The target is a bacterial thioredoxin-like fold domain-containing protein.

Target sequence: MHTIKVLGTGCKKCQKVYDIIDATRASLSVETELQKEENAQVIMQYGVMKTPAVVVDEKVVFSGNVPTADDVKSWF

Starting nanobody (VHH), numbered sequentially rather than by an antibody scheme: EVQLVESGGGQVETGGSLRLSCQASGSSFEDSIYAWFRQRPGKEREFVATIYIFLNMTTYGSSVKGRFTISRDNAKSTVYLQMNSLKPEDTAVYYCYAIHAYRSSWGQGTQVTVSS

Backbone model:
């Protein structure tokens, strides 16, 4: 079981990142839990320079842009 | 809320072809992601294919890759699943699935039956 968090304040880009991950995890062979984090102070604790950002099992794997489906698959 | 209506199911012989349609309404088609899932008799619902409209990208489940093609018509807000080289194990209820702005929706499903 892997936990995926999308860090960001709910902008359009943040929504697209979340939706891409949500759609892509259906094709993964591992179980995942998808969450979003919109609290700015919590987001700052991850040390990311840009949002949206993606955290898998508490490790930042992507930031500042919109991932492809292949990017999402590569995180596992 | 996205509303999804599947059509195009039916009975077809092994080796045949069928095209499913999923008409979407209630949200921006171009900002959405659509997928097909299927539920074979006695099995859990399984992933078939995804189309990421705004990325212009597609992905496929391993059991259908090379035989099925997901596509869209933006003007009609419709997603298609072209199923070729059908096998008896493709017999299932096929569901359209949509994701938009953190929300997801399922269609009611359409039956596909592949006879030997």
């Amino acid at each position: 079981m892997h936990t995926i968090k999308v860090l960001g304040t709910g902008c359009k880009k943040c929504q697209k990142v979340y939706d891409i991950i949500d759609a892509t995890r259906a094709s993964l062979s591992v179980e995942t839990e998808l969450q979003k984090e919109e609290n700015a102070q919590v987001i700052m604790q991850y040390g990311v320079m840009k949002t949206p950002a993606v955290v898998v099992d508490e490790k930042v794997v992507f930031s500042g842009n919109v991932p492809t489906a292949d990017d999402v698959k590569s995180w596992f | 809320e996205v509303q999804l209506v599947e059509s195009g199911g039916g009975q077809v012989e092994t080796g045949g072809s069928l095209r499913l349609s999923c008409q979407a309404s209630g949200s921006s088609f171009e900002d959405s992601i659509y997928a097909w899932f299927r539920q074979r008799p006695g099995k859990e619902r399984e992933f078939v294919a995804t189309i990421y409209i705004f990325l212009n990208m597609t992905t496929y489940g391993s059991s259908v890759k090379g035989r099925f093609t997901i596509s869209r018509d933006n003007a009609k807000s419709t997603v298609y699943l072209q199923m070729n080289s059908l096998k008896p194990e493709d017999t299932a209820v096929y569901y359209c699935y949509a994701i938009h702005a953190y929300r997801s929706s399922w269609g009611q499903g359409t039956q596909v039956t592949v006879s030997s």

All structures and binding effects described here are computed predictions, not measurements.

## Variant 1: Ile99

Q: In the binder's CDR3, Ile99 rests against the target's Asp19, Asp22 and Ala23. What does phenylalanine in place of Ile99 do?

A: Predicted binding is much weaker, so the starting design remains the current lead. The variant has no reliable modelled pose. The larger ring may be hard to accommodate in the interface as it stands.

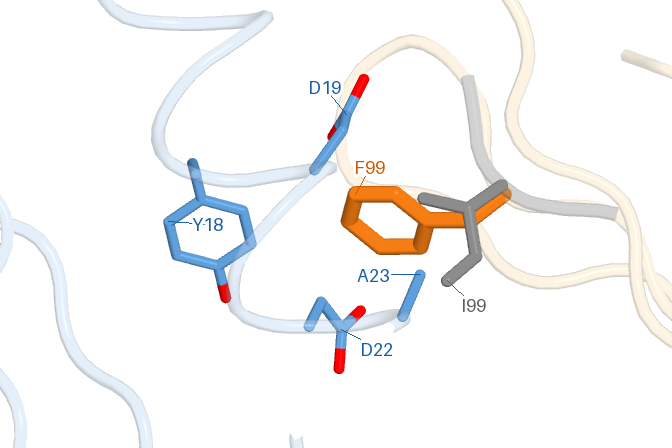
Phenylalanine (orange) in place of Ile99 (gray), overlaid on the lead's pose, with target Tyr18, Asp19, Asp22 and Ala23 in blue. Only one of the repeated predictions is pictured each time, with dashes for its possible hydrogen bonds; the discussion ignores those that don't recur across predictions.

## Variant 2: Phe54

Q: Phe54 in CDR2 lies against target Lys16 and Ile20. How does valine in place of Phe54 fare?

A: It is predicted to bind far worse, and its placement on the target is uncertain. Valine is hydrophobic too, but probably too short to cover both Ile20 and the hydrocarbon stem of Lys16.

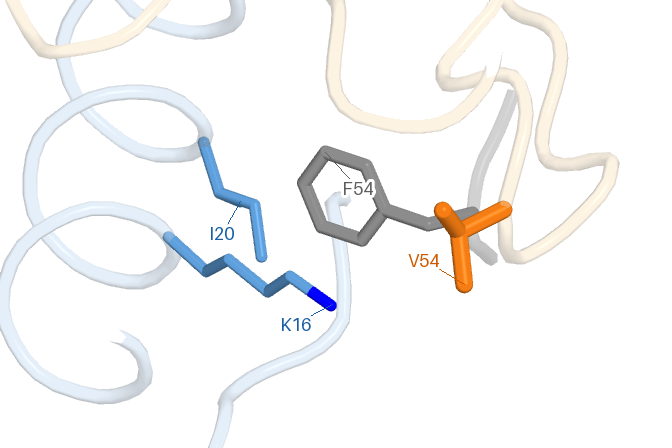
Valine in place of Phe54, overlaid on the lead's pose beside target Lys16 and Ile20.

## Variant 3: Tyr52

Q: Tyr52 in CDR2 touches target Ile20, Ala23 and Ala69 and hydrogen-bonds to Thr24. What follows from phenylalanine in place of Tyr52?

A: Predicted affinity is much lower, and no dependable complex emerges. The mutation removes only a hydroxyl, which suggests that the bond to Thr24 helps seat the binder.

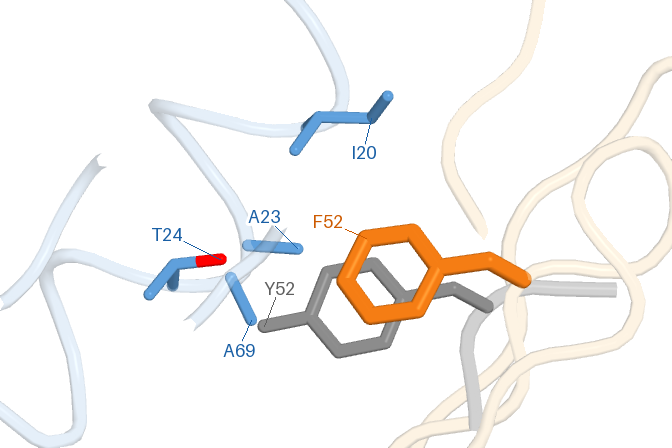
Phenylalanine in place of Tyr52, with target Ile20, Ala23, Thr24 and Ala69.

## Variant 4: Thr50

Q: Thr50 in CDR2 only grazes target Ala23. What happens with serine in place of Thr50?

A: The mutation is predicted to be very damaging, leaving the pose unresolved. So slight a contact does not explain this, though threonine's methyl group might support neighbouring binder residues.

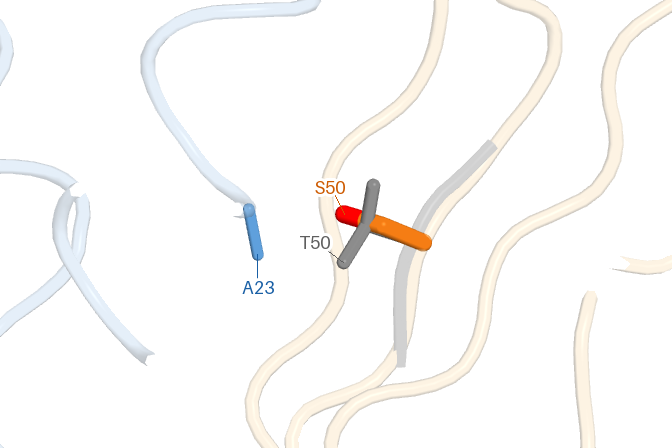
Serine in place of Thr50, overlaid on the lead's pose near target Ala23.

## Variant 5: Ile99

Q: What about leucine in place of Ile99, the CDR3 residue facing target Asp19, Asp22 and Ala23?

A: This variant is predicted to bind much worse and cannot be placed with confidence. The two side chains match in size and hydrophobicity, so their different branching may be what matters.

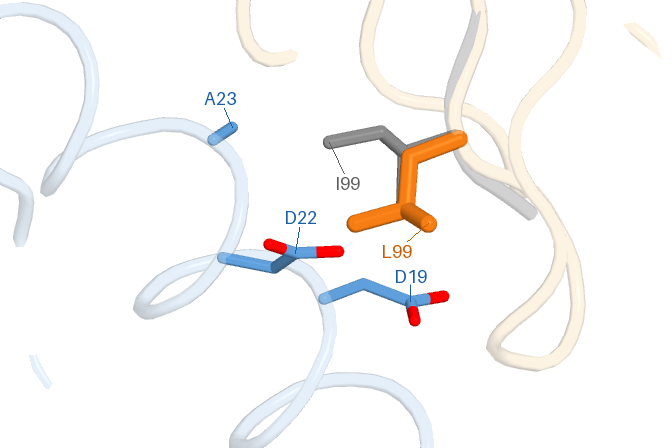
Leucine in place of Ile99, overlaid on the lead's pose with target Asp19, Asp22 and Ala23.

## Variant 6: Leu55

Q: Leu55 in CDR2 makes a hydrophobic contact with target Ile20. What is the effect of phenylalanine in place of Leu55?

A: Predicted binding is far weaker, with no trustworthy pose to inspect. A broad, rigid ring may fit poorly in the space that leucine fills beside Ile20.

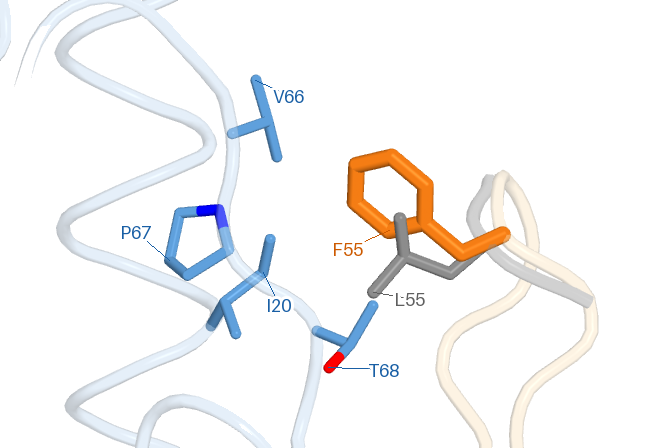
Phenylalanine in place of Leu55, overlaid on the lead's pose near target Ile20, Val66, Pro67 and Thr68.

## Variant 7: Asp31

Q: Asp31 in CDR1 forms a salt bridge with target Lys16. How does proline in place of Asp31 compare?

A: Its predicted affinity is far lower, and the binding geometry is unclear. Proline has no charge to pair with the lysine and also restricts the loop's backbone, so either change could contribute.

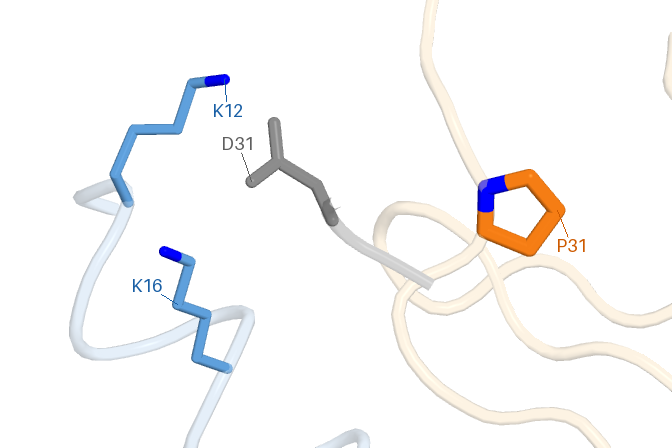
Proline in place of Asp31, overlaid on the lead's pose beside target Lys12 and Lys16.

## Variant 8: Phe54

Q: What comes of histidine in place of Phe54, where CDR2 meets target Lys16 and Ile20?

A: Much weaker binding is predicted, without a settled pose. Histidine keeps a ring but is smaller and more polar. Together with the valine result, this suggests that the position needs both size and hydrophobicity.

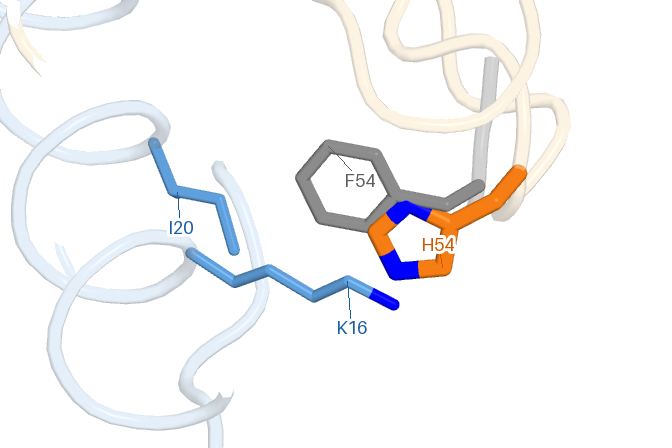
Histidine in place of Phe54, overlaid on the lead's pose with target Lys16 and Ile20.

## Variant 9: Ile33

Q: Ile33 in CDR1 sits against target Asp19, Ile20 and Ala23. What does lysine in place of Ile33 change?

A: It is predicted to be highly damaging and yields no credible arrangement of the two chains. Although Asp19 offers an opposite charge, lysine probably brings its own charge into a largely hydrophobic contact, where shedding water is costly.

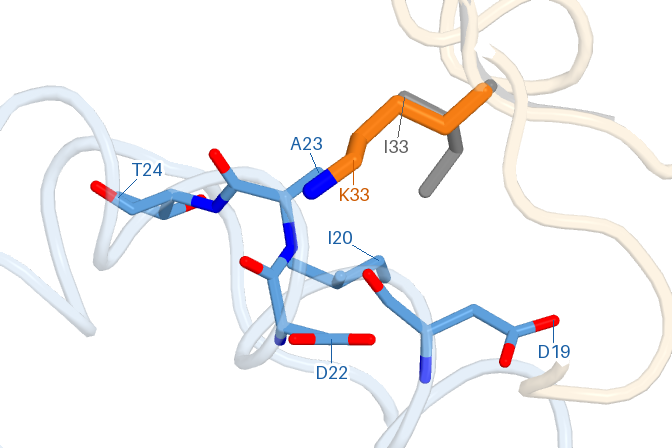
Lysine in place of Ile33, overlaid on the lead's pose near target Asp19, Ile20 and Ala23.

## Variant 10: Met57

Q: Met57 in CDR2 leans on Thr68 in a target loop. How does glutamate in place of Met57 fare?

A: Predicted binding is stronger, and this variant becomes the current lead. Glu57 keeps the Thr68 contact and adds a hydrogen bond to the backbone of target Ala69. That residue begins a helix, where exposed backbone NH groups suit a carboxylate, which plausibly explains the gain.

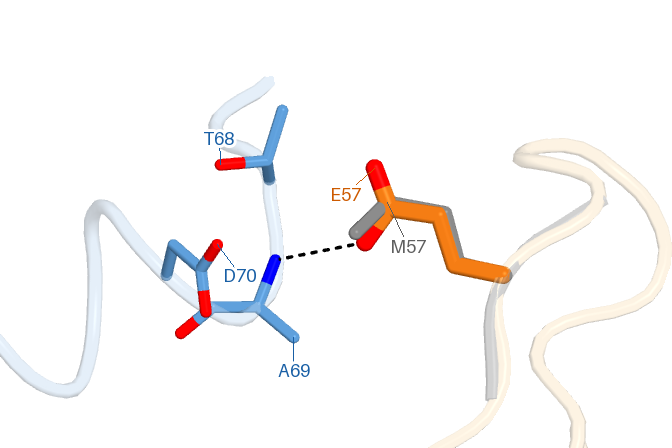
Glutamate in place of Met57, with target Thr68, Ala69 and Asp70.

## Variant 11: His100

Q: In the lead carrying Glu57, His100 of CDR3 just brushes target Asp19. What does arginine in place of His100 do?

A: The variant is predicted to bind worse and is dropped. Arg100 also makes only marginal contact with Asp19, forming no salt bridge despite its charge. The contacts leave the loss unexplained.

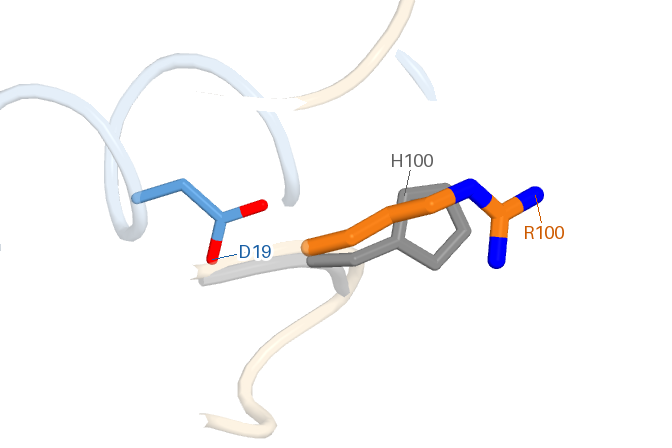
Arginine in place of His100, near target Asp19.

## Variant 12: Tyr52

Q: With Glu57 present, the binder's Tyr52 touches target Ile20 and Ala69 and hydrogen-bonds to Thr24. How does phenylalanine in place of Tyr52 do here?

A: Predicted affinity is far lower than the current lead's. Phe52 contacts Ile20, Ala23 and Ala69 but cannot bond to Thr24. The ring's packing apparently does not make up for the missing hydroxyl.

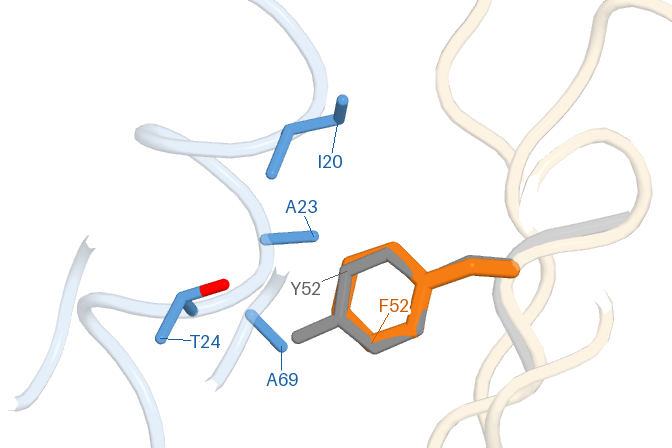
Phenylalanine in place of Tyr52, among target Ile20, Ala23, Thr24 and Ala69.

## Variant 13: Tyr102

Q: Tyr102 in CDR3 nestles against target Gln15, Tyr18 and Lys36, while its backbone hydrogen-bonds to Asp19. What happens with aspartate in place of Tyr102?

A: Binding is predicted to be much weaker, and the pose becomes doubtful. Aspartate probably cannot replace the ring's broad contact surface, and its charge may be unwelcome near target Asp19 and Glu38.

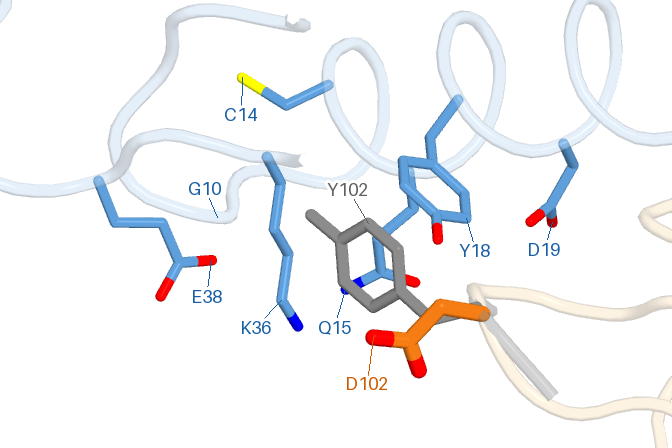
Aspartate in place of Tyr102, overlaid on the lead's pose with target Gln15, Tyr18, Asp19, Lys36 and Glu38.

## Variant 14: Ile99

Q: The binder's Ile99 still contacts target Asp19, Asp22 and Ala23. What does phenylalanine in place of Ile99 do alongside Glu57?

A: This time it is predicted to be advantageous, and the current lead now carries both Glu57 and Phe99. The ring meets the same target residues, perhaps covering that stretch of helix more fully. Glu57 loses its contact with target Thr68 but keeps the bond to Ala69.

The same mutation is predicted to be very damaging in the starting design, which differs only at position 57. One reading is that Glu57 steadies the complex enough to accommodate the ring. A mutation's effect can depend on the rest of the binder.

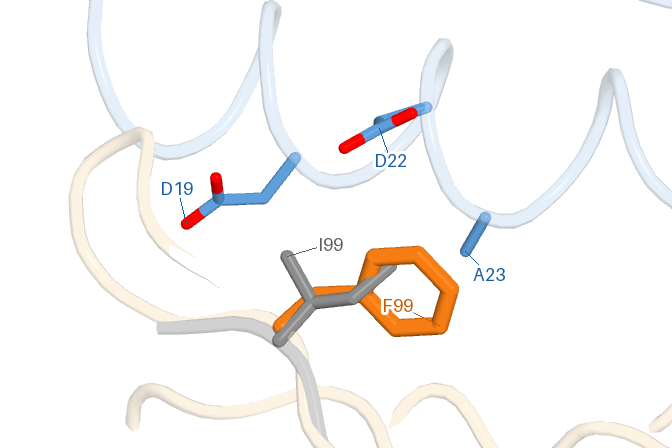
Phenylalanine in place of Ile99, with target Asp19, Asp22 and Ala23.

## Variant 15: Tyr52

Q: In the new lead, Tyr52 retains its contacts with target Ile20 and Ala69 and its bond to Thr24. What is the effect of phenylalanine in place of Tyr52?

A: It is predicted to bind worse, so tyrosine stays. Phe52 again touches Ile20, Ala23 and Ala69 without the hydrogen bond. The penalty is smaller here, but its recurrence in each background points to a lasting role for the hydroxyl.

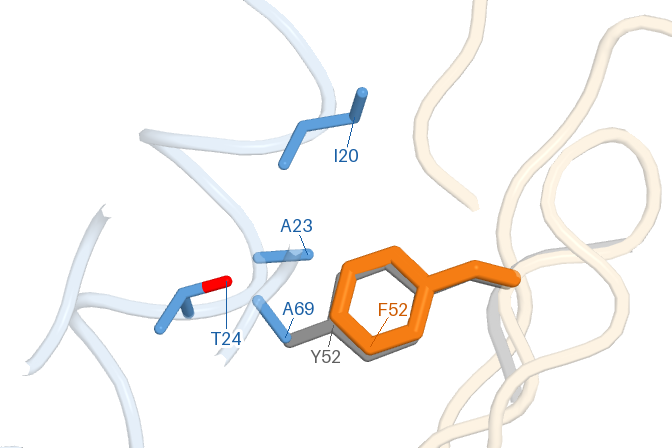
Phenylalanine in place of Tyr52, beside target Ile20, Ala23, Thr24 and Ala69.

## Variant 16: Thr59

Q: Thr59 in CDR2 scarcely reaches target Ala69 and Lys73. How does tyrosine in place of Thr59 compare?

A: Predicted affinity is lower, and the lead is unchanged. Tyr59 presses against Ala69 and Lys73 and hydrogen-bonds to both the backbone and side chain of target Asp70. These added contacts do not account for the result; strain or the cost of burying polar groups might outweigh them.

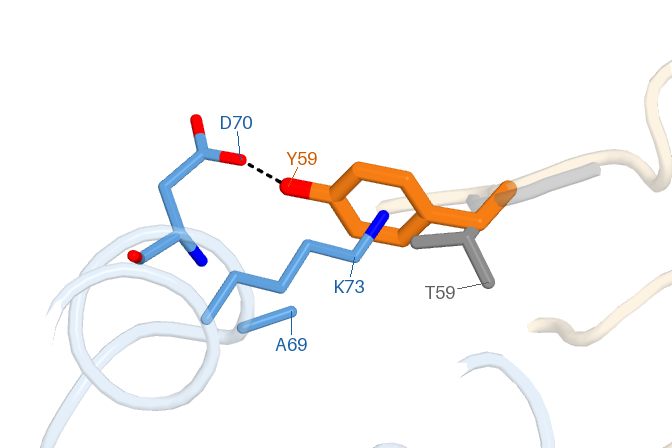
Tyrosine in place of Thr59, with target Ala69, Asp70 and Lys73.

## Variant 17: Arg103

Q: Arg103 in CDR3 has only a glancing contact with target Asp19. What follows from lysine in place of Arg103?

A: The mutation is predicted to be tolerated, with essentially no change, and the lead keeps arginine. Lys103 is just as peripheral and retains the positive charge, which probably explains why the swap matters so little.

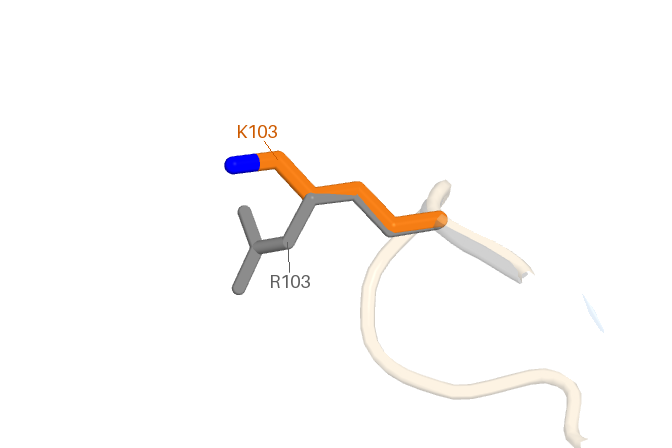
Lysine in place of Arg103, with no target residue close enough to be drawn.

## Variant 18: Tyr102

Q: The binder's Tyr102 now touches target Gly10 as well as Gln15, Tyr18 and Lys36, and its backbone still bonds to Asp19. What does alanine in place of Tyr102 do?

A: Predicted binding is far weaker, and the binder cannot be positioned reliably. Alanine adds no charge and could in principle keep the backbone bond, so losing the ring is the likely problem shared with the aspartate variant.

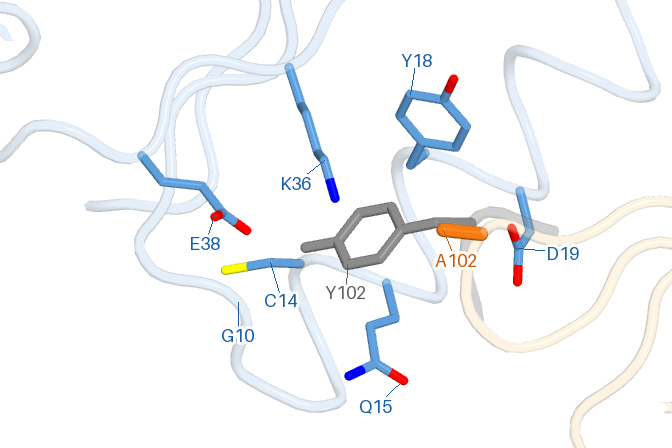
Alanine in place of Tyr102, overlaid on the lead's pose with target Gly10, Gln15, Tyr18, Asp19 and Lys36.

## Variant 19: Asp31

Q: In the current lead, Asp31 lies against target Lys12 and Lys16 and forms salt bridges with both. How does glutamine in place of Asp31 fare?

A: It is predicted to bind much worse, with no convincing pose, so aspartate stays. Glutamine is polar but neutral and lacks proline's backbone restriction, which suggests that the negative charge itself matters.

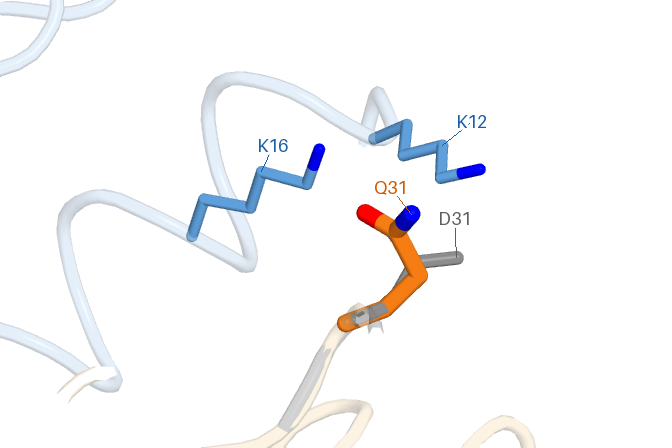
Glutamine in place of Asp31, overlaid on the lead's pose near target Lys12 and Lys16.

## The overall best design

Q: Which design comes out ahead?

A: The one with glutamate in place of Met57 and phenylalanine in place of Ile99. It is predicted to bind far better than the starting nanobody, and its interface is modelled with confidence.

Final sequence: EVQLVESGGGQVETGGSLRLSCQASGSSFEDSIYAWFRQRPGKEREFVATIYIFLNETTYGSSVKGRFTISRDNAKSTVYLQMNSLKPEDTAVYYCYAFHAYRSSWGQGTQVTVSS

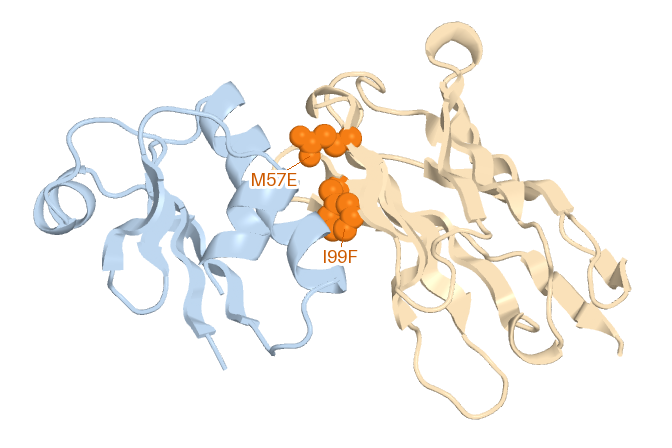
The whole final complex, with the target pale blue, the binder pale orange and the changed side chains, Glu57 and Phe99, as orange spheres.

## What this target wants

Q: What do the predictions favor in a binder?

A: They favor hydrophobic cover along the target helix that carries Ile20 and Ala23, supplied by the binder's Ile33, Phe54, Leu55 and Phe99. The ring at position 99 is favored only with Glu57 present. Framework Phe37 and Phe47 extend this cover toward target Ala26 and Ser27, although no variant tests them. Near the helix's other end, binder position 102 favors tyrosine's large ring against target Gly10, Gln15, Tyr18 and Lys36.

They also favor well-placed polar groups: a negative charge at binder position 31 for target Lys12 and Lys16, a tyrosine hydroxyl at 52 for Thr24, and glutamate at 57 for the backbone of Ala69. Target Asp19 is hydrogen-bonded by the backbone of the binder's Ala101 and Tyr102.

The predictions argue against removing the charge at 31, the hydroxyl at 52 or the ring at 102, and against smaller or more polar residues at 54. They also disfavor lysine at 33, serine at 50, phenylalanine at 55 and leucine at 99, each tried only in the starting design. At the rim, lysine is tolerated at 103, but tyrosine at 59 and arginine at 100 are best avoided, since extra contacts or a nearby opposite charge do not by themselves raise predicted affinity.